# Mutating a minibinder against a Roadblock/LAMTOR2 domain protein

The binder covers a mostly helical patch on a Roadblock/LAMTOR2 domain-containing protein from Chloroflexota. Arginines and lysines surround a phenylalanine there, with a glycine and a loop asparagine nearby.

Target sequence: MGMKDILASAIENVPGVKLAGVVGTDGLGVEMLLNDVDANFSKDVAEVELGGLAAAAAGAASRLKAGQVRDVAVETDNATYLASQIIPGYFAVLAVNGGGNLGRARFALKQLVVKLQDTL

Starting binder, 80 residues: SVEELEDFLDVVMSLGLEEGDKKMVQEYFELMKGKKDYKEQVQAFLDVLDELEKNVDFSKISEENRELFQELKDYLKSLQ

This is the structural model for those sequences.
Amino acid sequence: MGMKDILASAIENVPGVKLAGVVGTDGLGVEMLLNDVDANFSKDVAEVELGGLAAAAAGAASRLKAGQVRDVAVETDNATYLASQIIPGYFAVLAVNGGGNLGRARFALKQLVVKLQDTL
Amino acid sequence: SVEELEDFLDVVMSLGLEEGDKKMVQEYFELMKGKKDYKEQVQAFLDVLDELEKNVDFSKISEENRELFQELKDYLKSLQ
């Protein structure tokens, strides 16, 4: 099963998911799927912004000598953006609508990390 | 961590269980937080899932949620 199929399954099977993707901390977008054709931003914008978020987290952890980043969460008024490291330099990302089941989304992200390792 | 256990509880609560079964799981969850370490907490959680599997009529649960239940069990087993 390829990367796109794995990401699409997360969008299809997890209620409230707005996007699922893989981003690199070197500014390279790897793959991004959006659930909503009415999204307020393009997949290119999502790749840039979420890749930047992952890079900022990795940089901060390095400067603080904290080791590898495991998880990042940004809770906003309208959505929660989650990222987890798959392998060094690559993060799986998932966004869920506000008011959604955050624990289920976090578990879905754990499963994405496991499934995506074989695609990289 | 204890935060991960709360995520697992959220998964179980999303499966479409009847209210009595949800209440039972919540009560066991409070007890398992008192275990001495994470491995014992995970094992207690697995024991609750086994009891659910034995006692709940999963034919009323969607195929997607039955798969989710199994994925959660498999993940928890990997932590042991």

The binder meets this surface with helices 1 and 4. Each variant is made from the working design, meaning the best one so far, and is compared with it. All structures and binding effects here are computed predictions, not experimental measurements.

## D7N/Y75V

Binder Asp7 lies against target Gly103 and forms a salt bridge with Arg106, while binder Tyr75 rests on target Phe107 and Lys110. With D7N/Y75V in place, the target is predicted to be engaged far worse than by the starting design. The variant cannot be placed reliably. Asparagine gives up the charge and valine the aromatic ring, and either loss could be responsible.

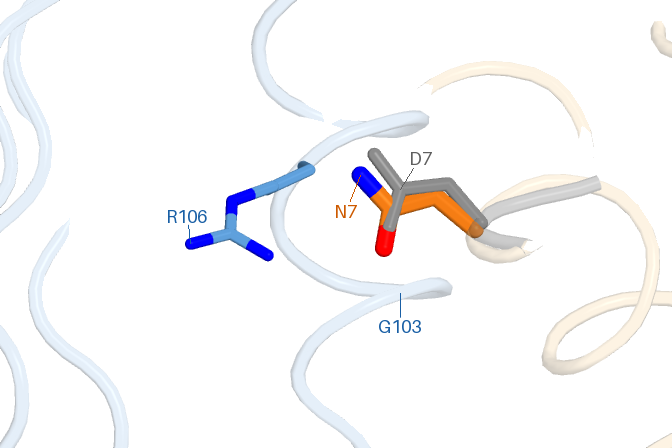
D7N overlaid on the earlier pose near target Gly103 and Arg106, with the old side chain gray, the new one orange and target residues blue. Here and below, any dashes link polar atoms that lie close in one sampled model; the description keeps to bonds found in a majority of the models.

## E71K

Glu71, on binder helix 4, forms a salt bridge with target Lys115. For E71K, the predicted binding verdict is unfavorable. The new lysine reaches target Phe107 but puts its positive charge near Lys115. Trading attraction for repulsion probably costs more than the added packing returns.

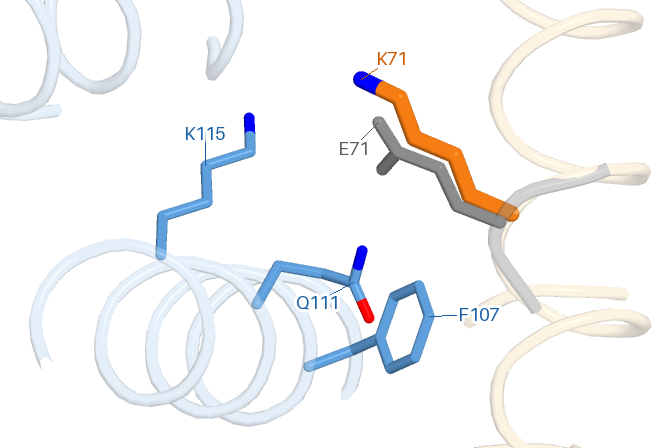
E71K with target Phe107, Gln111 and Lys115.

## E4D

Glu4, on binder helix 1, lies along target Lys110 and pairs with its charge. If the binder takes on E4D, its engagement with the target will likely be preserved. The shorter aspartate keeps the salt bridge without the packing, and elsewhere binder Glu71 loses its bridge to target Lys115. Charge may matter more than length at position 4. The mutation is not carried forward.

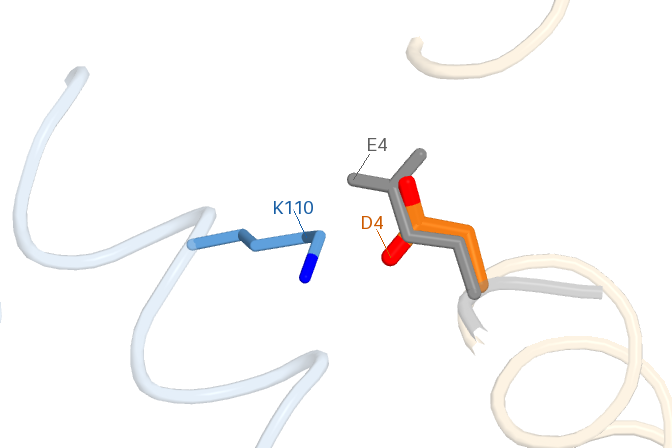
E4D beside target Lys110.

## V11Y/E71L

Binder Val11 sits against target Arg104 and Phe107, and binder Glu71 pairs with target Lys115. Given V11Y/E71L, predicted binding drops sharply, and no dependable complex emerges. Tyrosine may be too bulky for the space valine fills, and leucine cannot form a salt bridge, but the two effects are not separated.

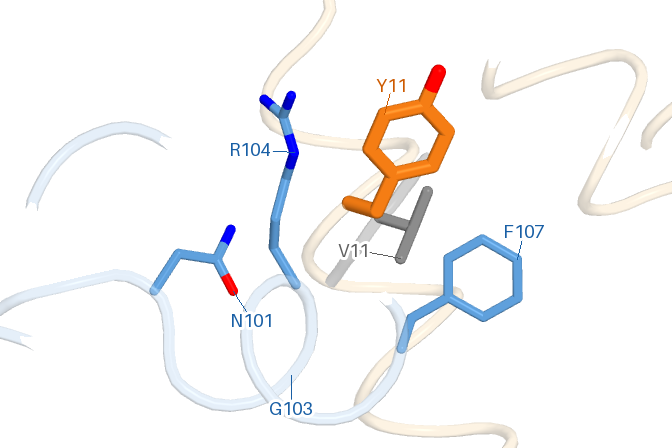
V11Y overlaid on the earlier pose, among target Asn101, Gly103, Arg104 and Phe107.

## D10L/E64Y

Binder Asp10 hydrogen-bonds to the backbone of target Gly103 and, through its own backbone, to target Asn101. Binder Glu64 only grazes target Asn13. With D10L/E64Y in place, modelled engagement is far worse than for the working design, and the binder's position is uncertain. A leucine side chain cannot hydrogen-bond to the target backbone, which is a plausible cause, though the tyrosine may contribute.

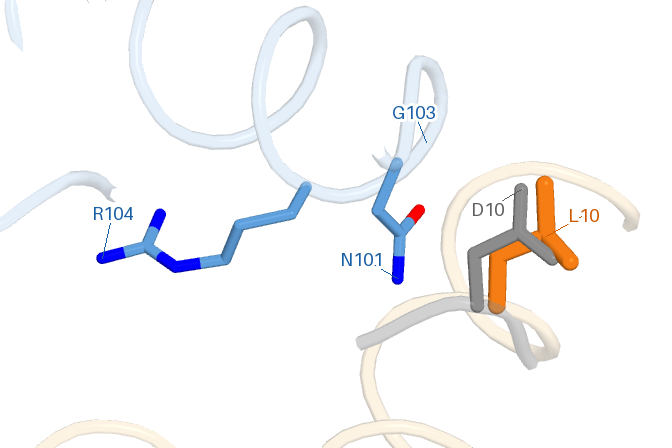
D10L with target Asn101, Gly103 and Arg104.

## L68I/L72K

Both leucines are on binder helix 4 and touch target Phe107, with Leu68 also meeting target Arg104. For L68I/L72K, the computed verdict is strongly unfavorable. There is no trustworthy arrangement from which to read contacts. Lysine brings a charge to a hydrophobic contact, and beta-branched isoleucine suits a helix less well than leucine, so both could hurt.

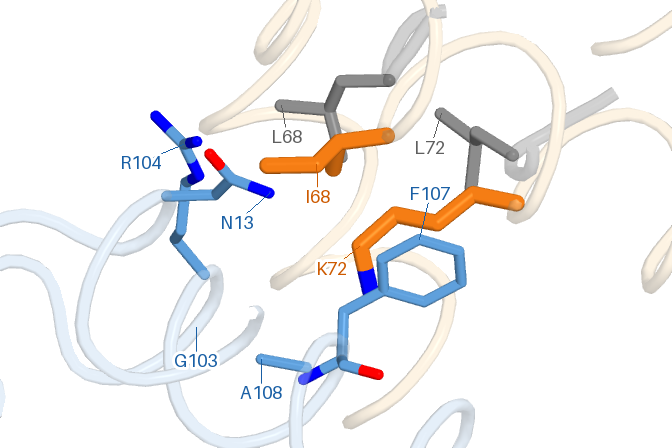
L68I/L72K overlaid on the earlier pose, near target Asn13, Arg104 and Phe107.

## D7T/D10H

Binder Asp7 pairs with target Arg106, and binder Asp10 bonds to target Asn101 and Gly103. If the binder takes on D7T/D10H, its engagement is expected to be severely impaired. The prediction settles on no clear binding mode. Removing both carboxylates probably leaves helix 1 poorly matched to this basic surface.

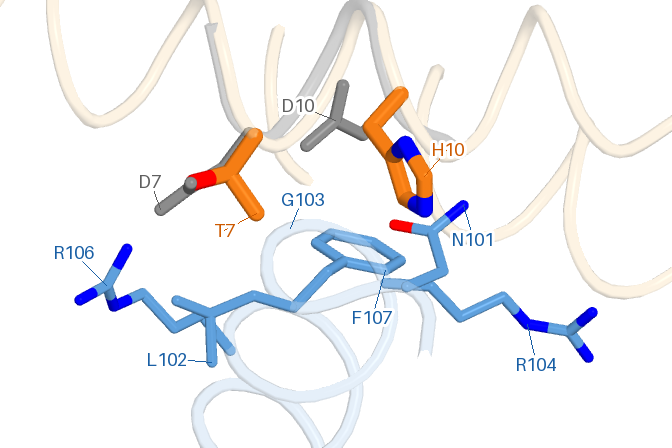
D7T/D10H overlaid on the earlier pose, near target Asn101, Gly103, Arg104 and Arg106.

## M32A/V48I

Met32 on binder helix 2 and Val48 on helix 3 make no lasting contact with the target. Given M32A/V48I, predicted binding rises, and this variant becomes the working design. Neither new residue engages the target, and binder Glu4 loses its packing against target Lys110, so the contacts do not explain the gain. A change in how the binder's own helices fit together is one possibility.

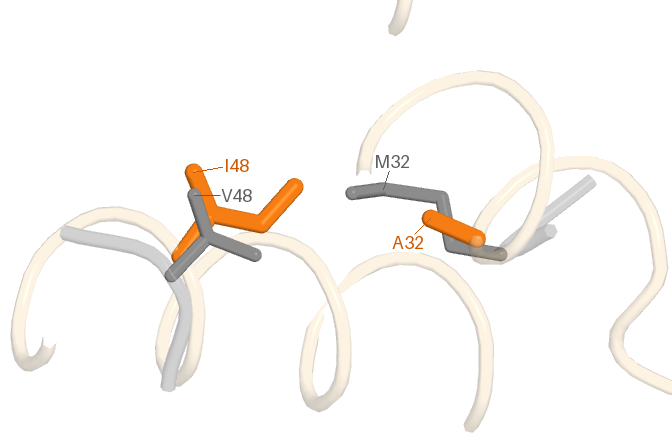
M32A/V48I, with no target residue close enough to draw.

## D7E/D10E

Binder Asp7 and Asp10 both lie against target Gly103, the former bridging to Arg106 and the latter bonding to the glycine's backbone. With D7E/D10E in place, the target is predicted to be engaged far worse than by the working design. The complex is too uncertain to interpret. Both charges survive, which suggests that side-chain length matters at one or both positions.

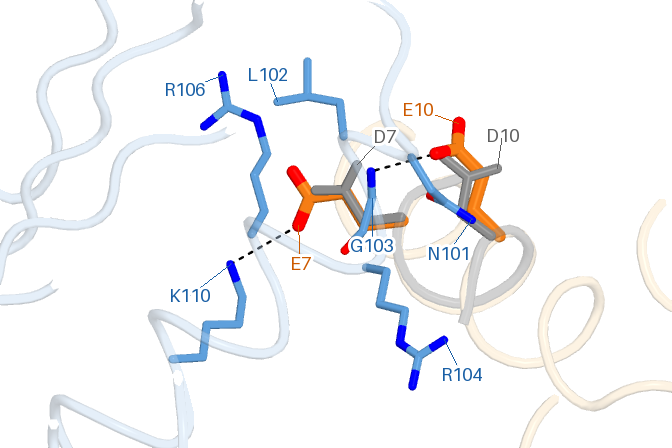
D7E/D10E with target Asn101, Gly103, Arg104, Arg106 and Lys110.

## E3R/E64P

Glu3 on binder helix 1 has no regular target partner, and Glu64 on helix 4 just brushes target Asn13. For E3R/E64P, the predicted verdict is favorable, and both mutations join the working design. Arg3 leans against target Arg106 despite their like charges, while Pro64 makes no persistent contact. The added packing may help, or proline may stiffen the early part of helix 4, but neither mutation can be credited alone.

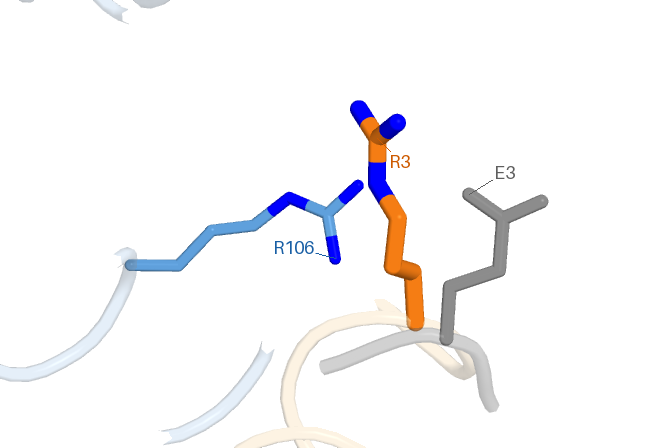
E3R beside target Arg106.

## E71Q/L72M

In the working design, binder Glu71 and Leu72 both touch target Phe107, and Glu71 bridges to target Lys115. If the binder takes on E71Q/L72M, its engagement will likely be impaired. Both new residues still meet Phe107, and Gln71 hydrogen-bonds to target Gln111. Binder Ser14 and Asn65 gain hydrogen bonds to target Arg104, while binder Arg3 loses its packing against target Arg106. The new bonds apparently fail to offset the lost salt bridge, the lost packing or a poorer fit of methionine.

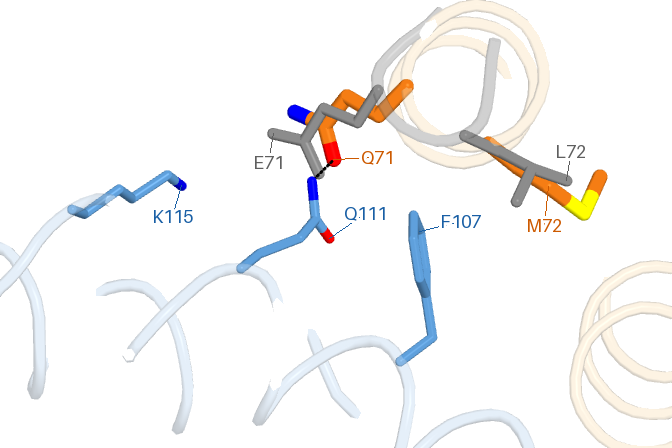
E71Q/L72M with target Phe107, Gln111 and Lys115.

## E4D/L72S

Binder Glu4 at this stage has both packing and a salt bridge with target Lys110, and binder Leu72 rests on target Phe107. Given E4D/L72S, computed binding falls steeply, with no reliable placement of the binder. Since E4D alone is neutral in the starting design, suspicion falls on L72S. A small polar serine would cover the phenylalanine ring poorly.

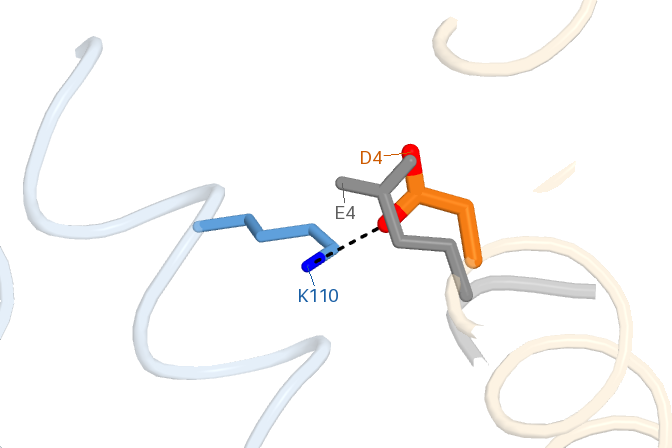
E4D next to target Lys110.

## E4Y/D7E

Binder Glu4 and Asp7 form salt bridges with target Lys110 and Arg106, respectively. With E4Y/D7E in place, modelled engagement is far poorer than for the working design. Tyr4 finds no stable partner, while Glu7 keeps the aspartate's contacts and also bridges to Lys110. Packing is lost between binder Arg3 and target Arg106, and between binder Phe8 and target Phe107. A shared glutamate may be a poor substitute for separate acids, or helix 1 may sit less snugly.

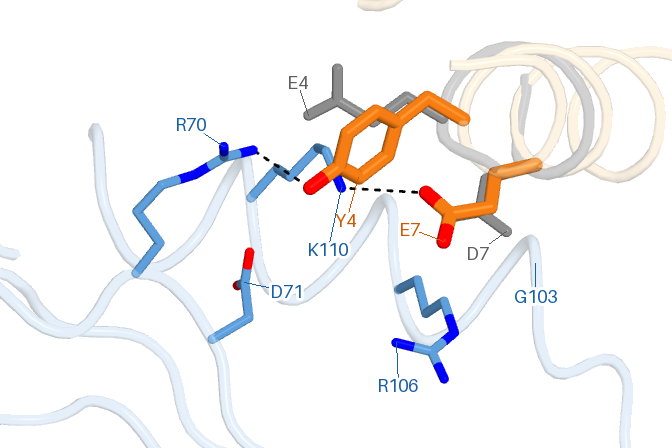
E4Y/D7E with target Arg70, Asp71, Gly103, Arg106 and Lys110.

## E63P

Glu63, early in binder helix 4, has no sustained contact with the target. For E63P, the predicted verdict is neutral. Proline has no such contact either, and binder Glu71 loses its packing against target Phe107. The site seems to tolerate a rigid residue, but the working design keeps Glu63.

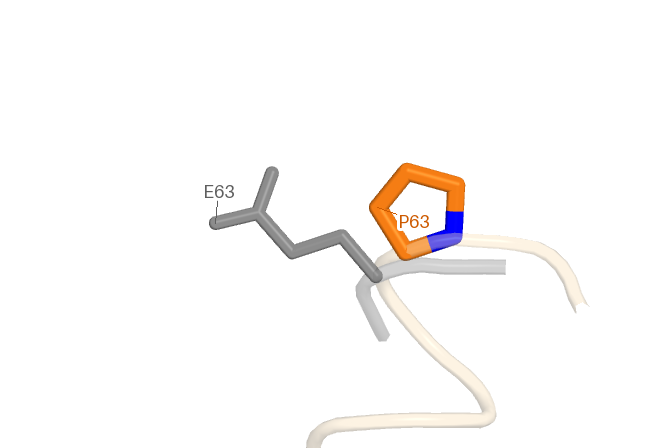
E63P, with no target residue near enough to show.

## A44G

Ala44 lies on binder helix 3, outside the interface. If the binder takes on A44G, its engagement is expected to be preserved. Glycine likewise stays out of the interface, and its lower helix propensity seems to cost little here. The mutation is not adopted.

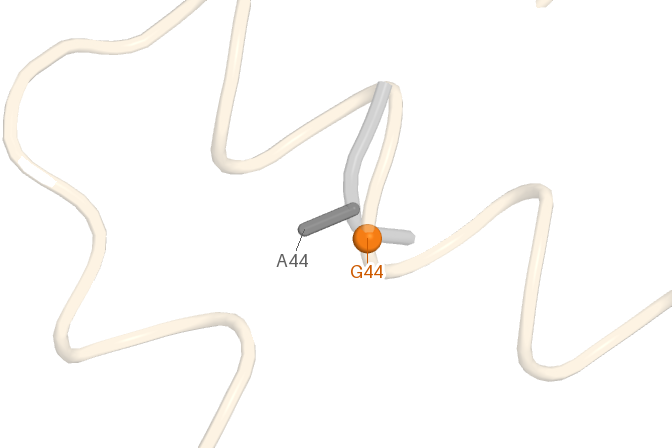
A44G, with no target residue within drawing range.

## D7W/L15E

Binder Asp7 contacts target Gly103 and Arg106, whereas Leu15, further along helix 1, has no consistent target contact. Given D7W/L15E, predicted binding drops a long way, and the docking is unresolved. Tryptophan cannot form the salt bridge and may crowd the target backbone. Glutamate at position 15 could also disturb the binder's own packing.

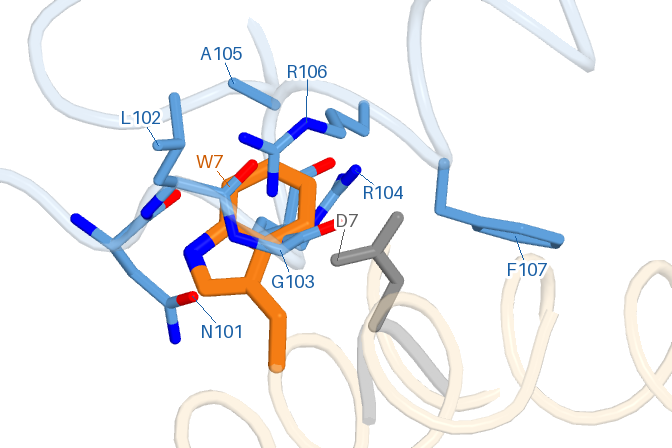
D7W overlaid on the earlier pose, beside target residues Asn101 through Phe107.

## L68A

Binder Leu68 lies against target Arg104 and Phe107. With L68A in place, the target is predicted to be engaged better than by the working design, and the mutation is carried forward. Alanine hardly reaches Arg104, but binder Ser14 and Asn65 now hydrogen-bond to that arginine. Binder Pro64 settles against target Asn13, while binder Glu71 loses contact with Phe107. The smaller side chain probably makes room for Arg104 to meet polar partners.

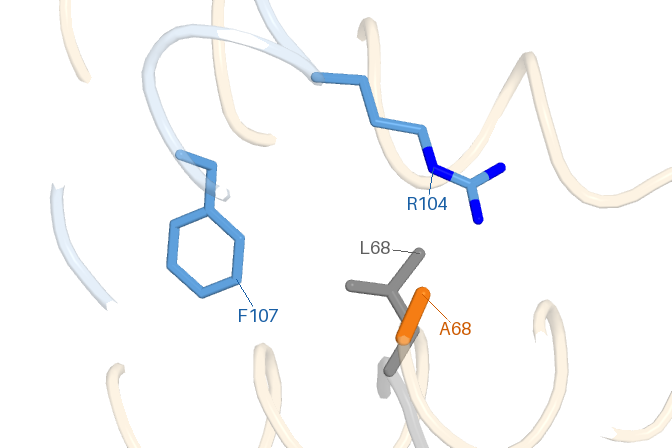
L68A with target Arg104 and Phe107.

## D10S/P64D

Binder Asp10 touches and hydrogen-bonds to target Asn101 and Gly103, and binder Pro64 rests on target Asn13. For D10S/P64D, the computed verdict is unfavorable. Ser10 keeps the backbone bond to Asn101 and still touches Gly103, but loses the bond to the glycine's backbone and the packing against Asn101. Asp64 still meets Asn13. The losses at position 10 are a likely cause, though giving up proline's rigidity may also matter.

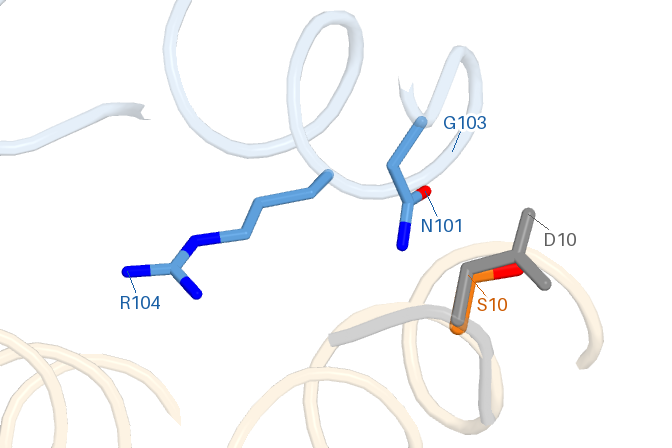
D10S with target Asn101, Gly103 and Arg104.

## The final design: E3R/M32A/V48I/E64P/L68A

The best design overall combines M32A/V48I, E3R/E64P and L68A. It is predicted to bind far better than the starting design, and its interface is modelled with confidence.

Final sequence: SVRELEDFLDVVMSLGLEEGDKKMVQEYFELAKGKKDYKEQVQAFLDILDELEKNVDFSKISEPNREAFQELKDYLKSLQ

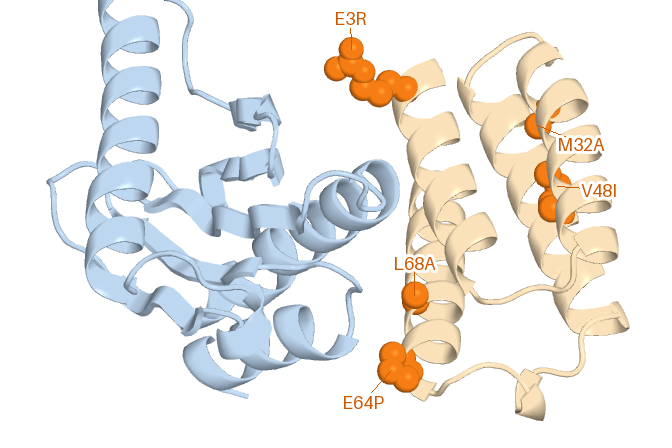
The final complex, with the target pale blue, the binder pale orange and side chains that differ from the start as orange spheres.

## What the predictions favor

On binder helix 1, the predictions favor acids matched to the target's basic side chains and accessible backbone. Position 4 pairs with target Lys110 and accepts glutamate or aspartate, at least in the starting design. Binder Asp7 bridges to target Arg106, and binder Asp10 holds target Asn101 and Gly103. Every variant altering either aspartate fares worse, even with charge retained, although each carries a second mutation.

Around target Phe107, the favored design keeps hydrophobic side chains at binder Val11, Leu72 and Tyr75, with an acid at position 71 to meet target Lys115. Beside target Arg104, a small residue at binder position 68 is preferred, apparently because it lets binder Ser14 and Asn65 supply hydrogen bonds. Binder Pro64 adds packing against target Asn13, and the gain from M32A/V48I suggests that positions outside the interface also deserve attention.

The predictions argue against a positive charge facing target Lys115. Less directly, since the evidence comes from paired mutations, they also argue against lengthening or neutralizing binder Asp7 and Asp10, adding bulk at position 11, shrinking Tyr75, or making position 72 polar.